Designing a minibinder against a phage tail assembly chaperone-like protein

The starting design is a helical minibinder of 80 residues, modelled with its third helix and the preceding loop against a helix of the target, a phage tail assembly chaperone-like domain-containing protein.

Target sequence: MNYAIINGTNVTDTGTLQKLFPTTCFSSAGANADFLTENNVVELVQTLDYTTPTQKLTTVSPYYVQSENKAYNVRVDSTTSDEQAYITNLEWSNVRAARNSILEKTDWRASTDRTLSDAWRDYRQALRDVPSQPDPFNITWPTEPS

Starting design: SLEERLMQQNEEEYEKVLEKIEELEAQGDREKQRELIRRHIDKLYTIKRQVAGDPEYATLYVQAIAQIVQLKKRYAKVLQ

Modelled complex:
Amino acid sequence: MNYAIINGTNVTDTGTLQKLFPTTCFSSAGANADFLTENNVVELVQTLDYTTPTQKLTTVSPYYVQSENKAYNVRVDSTTSDEQAYITNLEWSNVRAARNSILEKTDWRASTDRTLSDAWRDYRQALRDVPSQPDPFNITWPTEPS
Amino acid sequence: SLEERLMQQNEEEYEKVLEKIEELEAQGDREKQRELIRRHIDKLYTIKRQVAGDPEYATLYVQAIAQIVQLKKRYAKVLQ
Repeated sequence: MNYAIINGTNVTDTGTLQKLFPTTCFSSAGANADFLTENNVVELVQTLDYTTPTQKLTTVSPYYVQSENKAYNVRVDSTTSDEQAYITNLEWSNVRAARNSILEKTDWRASTDRTLSDAWRDYRQALRDVPSQPDPFNITWPTEPS
Repeated sequence: SLEERLMQQNEEEYEKVLEKIEELEAQGDREKQRELIRRHIDKLYTIKRQVAGDPEYATLYVQAIAQIVQLKKRYAKVLQ
């Protein structure tokens, strides 16, 4: 877990407790609240909620938010139309790659010297239909038969 | 295989997380419940990113996405 050292309103350093306090022994639970307060140490928030593909997470120089008593090294930014197209196409590429791999791994079930069960036939058809869904960021994947 | 072991570990962790979320629901601790759900979704997105596009881990990729979708659907009101 990463932390930030605050001086006034500024972040002066960031890192793990071991990096920031190399001569201090910490339990696996980390530092207690008194230690953090005494040393002007706050949580470093490294992720935020954002909506892909219209937003993205951008890494920024760390900054302190006094009202929350936390530091951040991320910001949510709007994406351009070109960025949205790229992010969306990449997601479809990943979806198709996974679909193709699962079809290939199950091809032996459909070979000419085997009988393909109705459940496996339906599952494999559902896999073929995955790219017909409207949103690559909200794919409903079929469930593998027992 | 390594994928099967990772999928087993991920499924076991997912079941423990669901159990804890329901425990927090019973206690009425909505804020801890929300934090736990968001933290686990972030972990699942990390798995998704790590294995995306790798044919040897396609099933783990699908598992992570399915769990994200299930959490978002099941706990939509908590996450609002």

Binder Ala52, Ala58 and Tyr61 rest against target Asn94 and Ala98, while binder Val62 and Ile65 lie against target Trp141. Salt bridges join binder Glu3 to target Lys105 and binder Lys48 to target Glu91. The backbone of binder Pro55 hydrogen-bonds to target Ser101 and Lys105.

All structures and binding outcomes here are computed, and none is measured. Each variant is built on and compared with the template, meaning the best design so far. Substituted residues always belong to the binder.

Variant 1. K48F, G53E, E56S and V69Y come together. Lys48 pairs with target Glu91, while Gly53 grazes target Asn94 and Ala97, Glu56 target Lys105, and Val69 target Ile139. Is this a gain or a loss for binding? Result: Seemingly a large loss, with no reliable placement predicted for the binder. Phenylalanine cannot keep the salt bridge, but any of the four substitutions could be responsible.

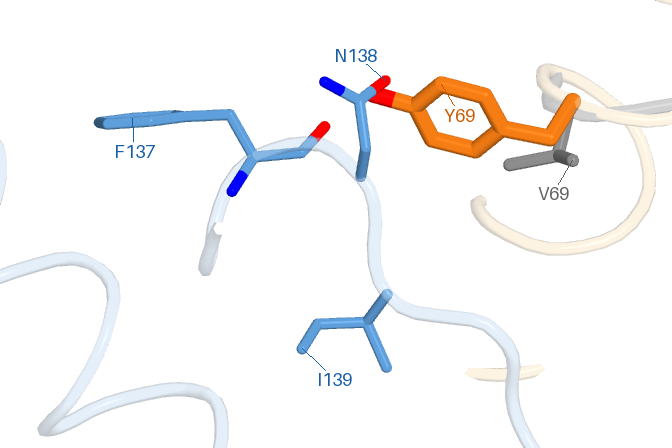
V69Y is laid onto the template's pose near target Phe137, Asn138 and Ile139, with the old side chain gray, the new one orange and target residues blue. Each close-up shows one of several predicted models, with close polar atoms joined by dashes; the text counts only contacts that most of the models share.

Variant 2. The substitutions are E3S, K48L, T59E and Y61A. Glu3 and Lys48 form the two salt bridges, Thr59 brushes target Ile102 and Lys105, and Tyr61 covers target Asn94 and Ala98. What is the expected outcome relative to the template? Result: Binding is likely much impaired, and the complex cannot be modelled with confidence. Removing two charge pairs and an aromatic ring plausibly strips away too much, though their separate costs are unknown.

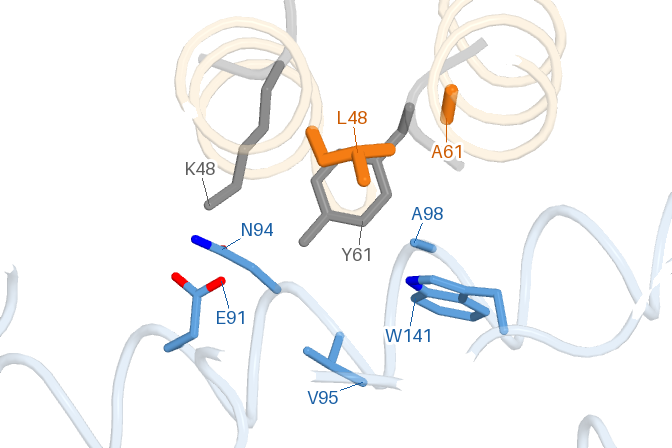
Y61A and K48L are shown with target Glu91, Asn94, Val95, Ala98 and Trp141.

Variant 3. This combines E56Q, A58F, Y61R and I65L. Glu56 skims target Lys105, Ala58 and Tyr61 share target Ala98, and Ile65 meets target Trp141. Is this bad news for binding? Result: Yes, predicted binding suffers badly, and no dependable pose emerges. Phenylalanine may crowd the target helix, or arginine may be a poor stand-in for the tyrosine ring.

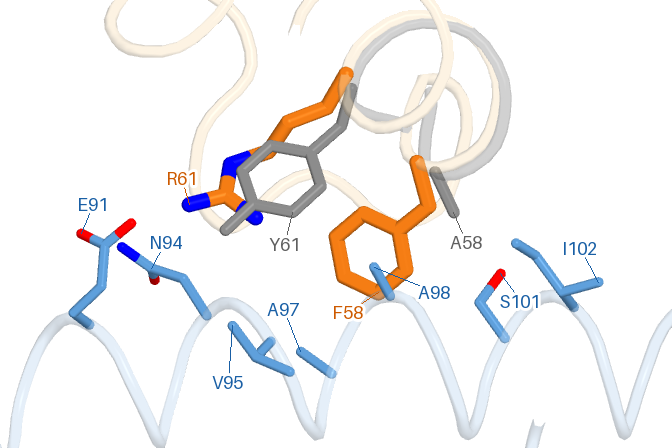
A58F and Y61R are laid onto the template's pose beside target Asn94, Ala98 and their neighbors.

Variant 4. A66T alters a third-helix residue that has no lasting contact with the target. Is it better, worse or a tie? Result: Worse, by prediction. Thr66 just reaches target Trp141, and the binder shifts position. A side chain branched close to the backbone may disturb the fit here, and threonine also favors helices less than alanine does.

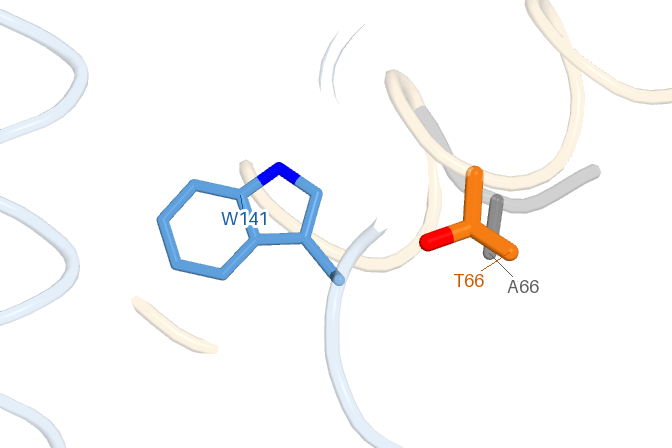
A66T is shown with target Trp141.

Variant 5. E3R, G53A, Y61R and I65V are applied. Glu3 pairs with target Lys105, Gly53 and Tyr61 lie by target Asn94, and Ile65 leans on target Trp141. Has binding improved over the template? Result: No, predicted binding has declined sharply, leaving the pose uncertain. Arg3 would face a like charge, and the Tyr61 ring is again missing, but neither effect is isolated.

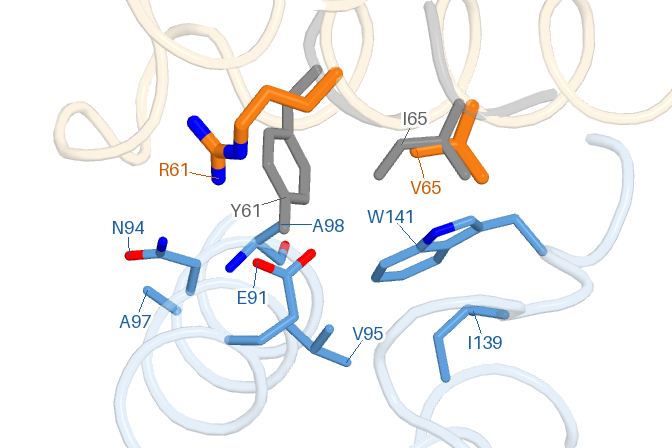
Y61R and I65V are laid onto the template's pose near target Asn94, Ala98, Ile139 and Trp141.

Variant 6. A52I changes the loop residue that sits against target Asn94. Would you call it a gain or a loss? Result: Seemingly a large loss, as the model finds no convincing way to seat the binder. This substitution acts alone, which suggests that the space beside target Asn94 suits a methyl group far better than a bulky, branched chain.

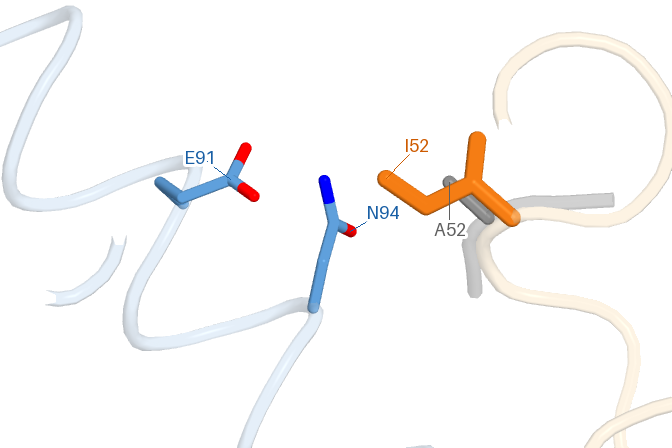
A52I is shown with target Glu91 and Asn94.

Variant 7. The set is D42K, G53L, A58D and Y61S. Asp42 has no regular target partner, Gly53 lightly meets target Asn94 and Ala97, and Ala58 and Tyr61 contact target Ala98. How is binding expected to compare with the template's? Result: It is likely much impaired, with no trustworthy pose. Burying an aspartate against target Ala98 could be costly, as could shrinking Tyr61, though all four changes remain suspects.

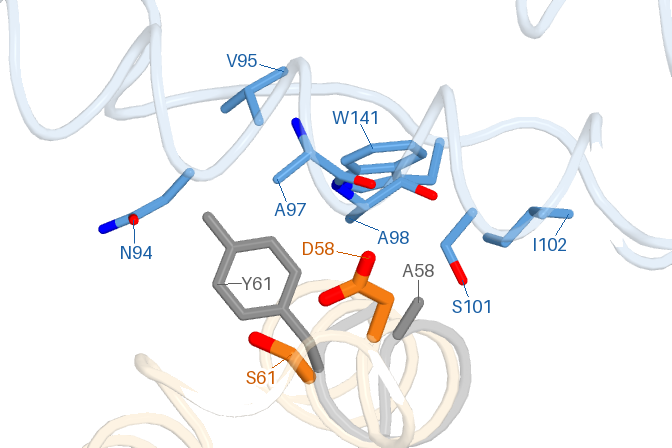
Y61S and A58D are laid onto the template's pose near target Asn94, Ala98, Ser101 and Ile102.

Variant 8. R38Y, E56W, V62A and I65V are combined. Arg38 makes no consistent target contact, Glu56 grazes target Lys105, and Val62 and Ile65 both press against target Trp141. Does this spell trouble for binding? Result: Yes, predicted binding suffers greatly, and the binder's position is unresolved. Trimming Val62 may leave the tryptophan poorly covered, although the other substitutions could matter as much.

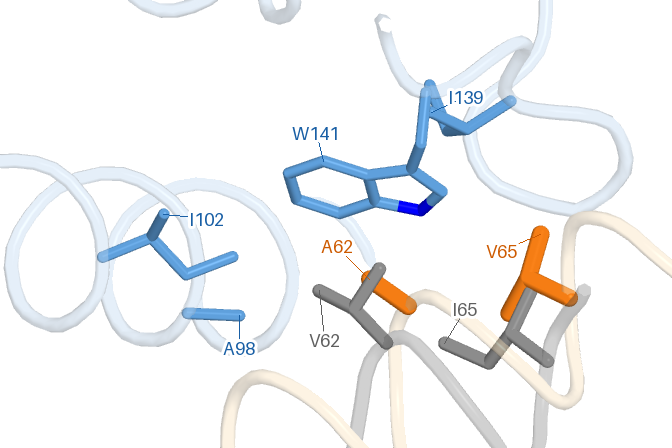
V62A and I65V are shown with target Ala98, Ile102, Ile139 and Trp141.

Variant 9. E25K reverses the charge of a first-helix residue that does not engage the target. Which fits: better, worse or tie? Result: A predicted tie. Lys25 also stays clear of the target, which probably explains why its charge matters little.

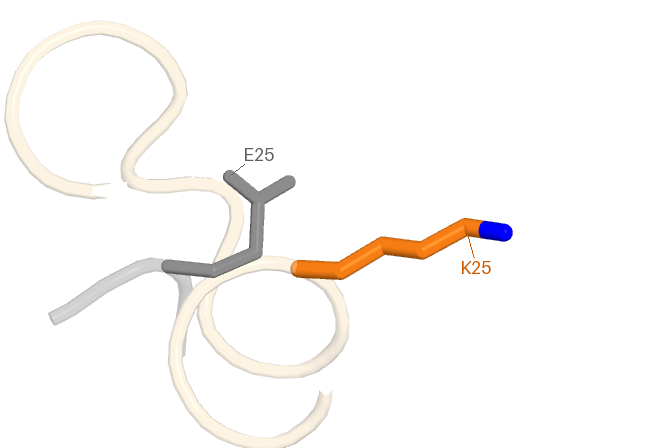
E25K is shown, with no target residue near enough to draw.

Variant 10. E56D shortens a loop residue in slight contact with target Lys105. Does it improve on the template? Result: No, predicted binding is on a par. Asp56 keeps both the negative charge and the faint contact, so side-chain length seems to matter little between these two acids.

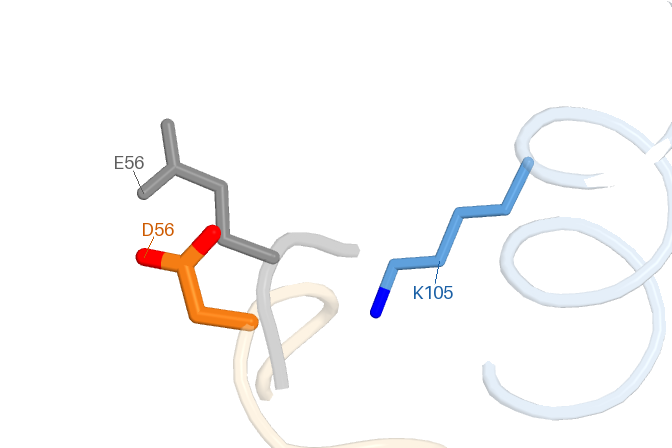
E56D is shown with target Lys105.

Variant 11. I65S puts a small polar residue in place of the isoleucine lying against target Trp141. Is that a gain or a loss? Result: Seemingly a gain, and this becomes the template. Ser65 only grazes the tryptophan, and binder Pro55 loses its hydrogen bond to target Ser101. However, binder Arg38 now meets target Asp49, binder Val69 meets target Asn138, and binder Lys72 hydrogen-bonds to the backbone of target Phe137. The smaller side chain may let the binder settle against both target loops.

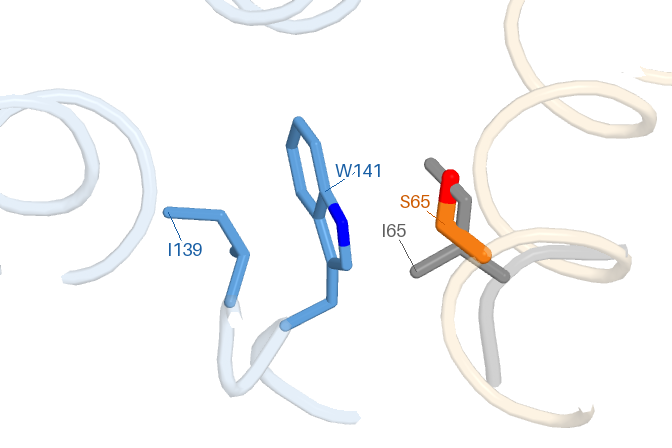
I65S is shown with target Ile139 and Trp141.

Variant 12. E35Q, D42M, T59E and S65K go onto the new template. Glu35 has no stable target contact, and Asp42 now rests on target Thr47. Thr59 brushes target Ile102 and Lys105, and Ser65 brushes target Trp141. What outcome is expected against the template? Result: Binding is likely much impaired, with no credible pose. A long, charged lysine may undo the fit that serine allows, though it is not tested alone.

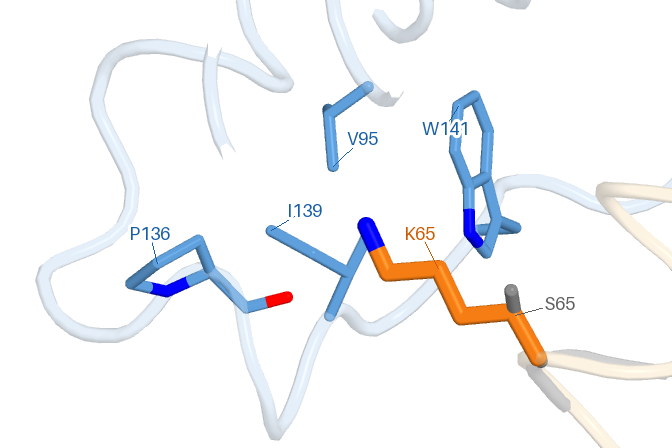
S65K is laid onto the template's pose near target Val95, Pro136, Ile139 and Trp141.

Variant 13. V62N replaces a valine that nestles against target Ile102 and Trp141. Is this bad news for binding? Result: Yes, predicted binding suffers heavily, and the binder cannot be placed reliably. Asparagine is similar in size but polar, so its amide probably lacks hydrogen-bond partners in this greasy patch.

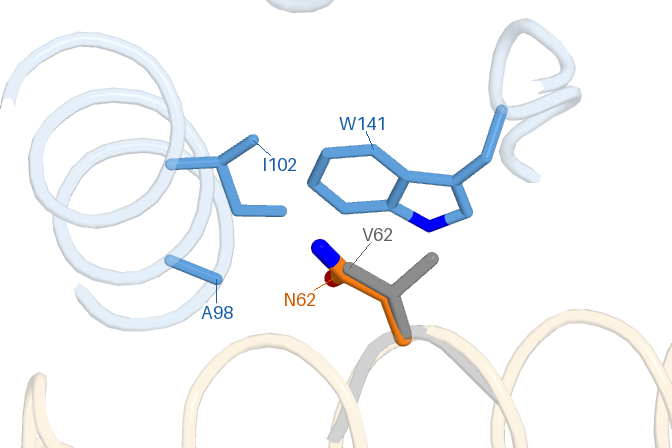
V62N is laid onto the template's pose near target Ala98, Ile102 and Trp141.

Variant 14. A58L enlarges the residue facing target Ala98. Would you tag it better, worse or tie? Result: Far worse, by prediction. Leu58 touches both target Ala98 and Ser101, but binder Tyr75 loses the template's hydrogen bond to target Asp49, and binder Asp42 comes near that same negative residue. Extra bulk between the helices probably upsets the fit farther away.

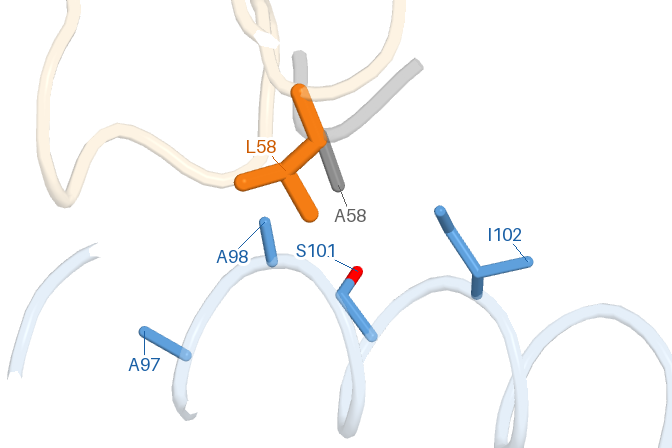
A58L is shown with target Ala97, Ala98, Ser101 and Ile102.

Variant 15. A52Q puts a longer, polar side chain where alanine meets target Asn94. Has binding improved relative to the template? Result: No, predicted binding has declined steeply. Gln52 keeps the contact and adds a hydrogen bond to target Asn94. Yet binder Arg38 loses its packing and salt bridge with target Asp49, binder Lys72 releases target Phe137, and binder Asp42 approaches target Asp49. As with isoleucine, size seems to be the problem.

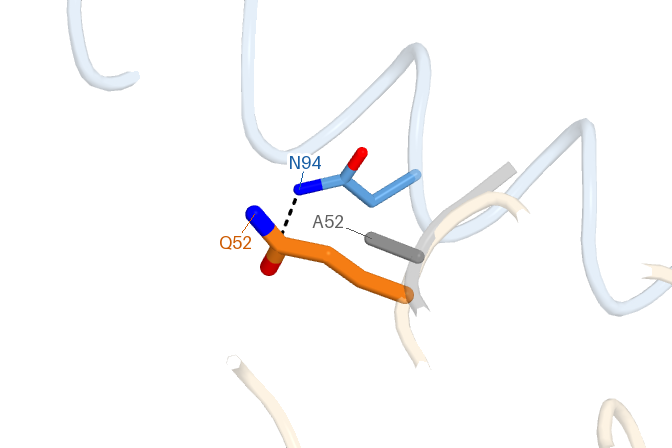
A52Q is shown with target Asn94.

Variant 16. D42A, Y45Q, G53D and Y75K come together. Asp42 rests on target Thr47, Tyr45 skims target Thr52, Gly53 skims target Asn94 and Ala97, and Tyr75 hydrogen-bonds to target Asp49. Is this a gain or a loss? Result: Seemingly a gain, and it becomes the template. Ala42 and Asp53 keep their predecessors' contacts, Gln45 has no steady partner, and Lys75 forms a salt bridge with target Asp49. Binder Arg38 also reaches target Thr47 and Leu48, and binder Ser65 hydrogen-bonds to target Trp141. Removing an acid and adding a base near target Asp49 plausibly helps, but no single substitution can take the credit.

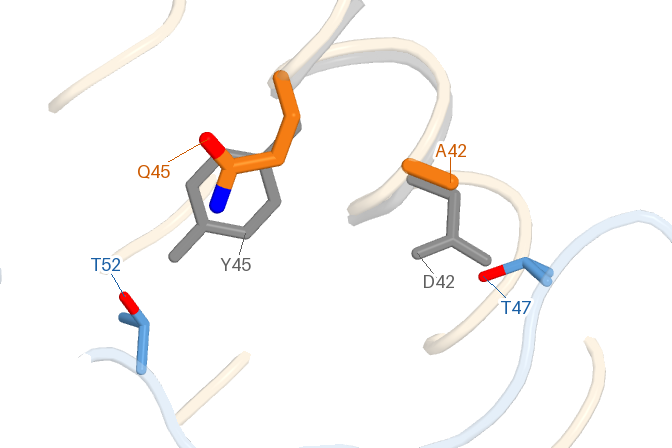
D42A and Y45Q are shown with target Thr47 and Thr52.

Variant 16 is the best design overall, carrying I65S, D42A, Y45Q, G53D and Y75K. Its modelled interface is confident, and its predicted binding is far better than the starting design's.

Final design: SLEERLMQQNEEEYEKVLEKIEELEAQGDREKQRELIRRHIAKLQTIKRQVADDPEYATLYVQASAQIVQLKKRKAKVLQ

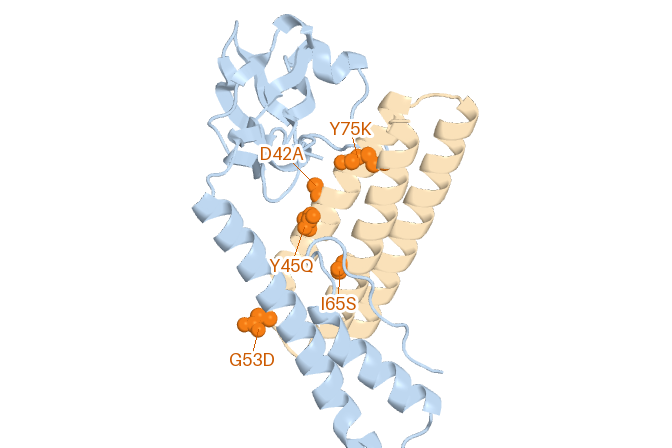
The whole final complex shows the target in pale blue, the binder in pale orange and the side chains that differ from the start as orange spheres.

Against the target helix at Asn94 and Ala98, the predictions favor small residues at binder positions 52 and 58, where alanine outperforms every replacement tried. Binder Tyr61 and the salt bridge from binder Lys48 to target Glu91 also persist, although both are only ever changed alongside other residues. Around target Trp141, the predictions favor nonpolar valine at binder position 62, small polar serine at 65, and alanine over threonine at 66. Binder Val69 and Lys72 extend this contact to target Asn138 and Phe137.

Near the target's acidic Glu43 and Asp49, the favored design offers positive charge: binder Arg39 pairs with the first, and binder Arg38 and Lys75 with the second, while neutral Ala42 rests on target Thr47. Binder Glu35 remains an unfavorable neighbor of target Glu43. The predictions argue against bulk at binder positions 52 and 58, a polar amide at 62 and, more tentatively, negative charge near target Asp49. An added local contact is not favored when it costs contacts elsewhere.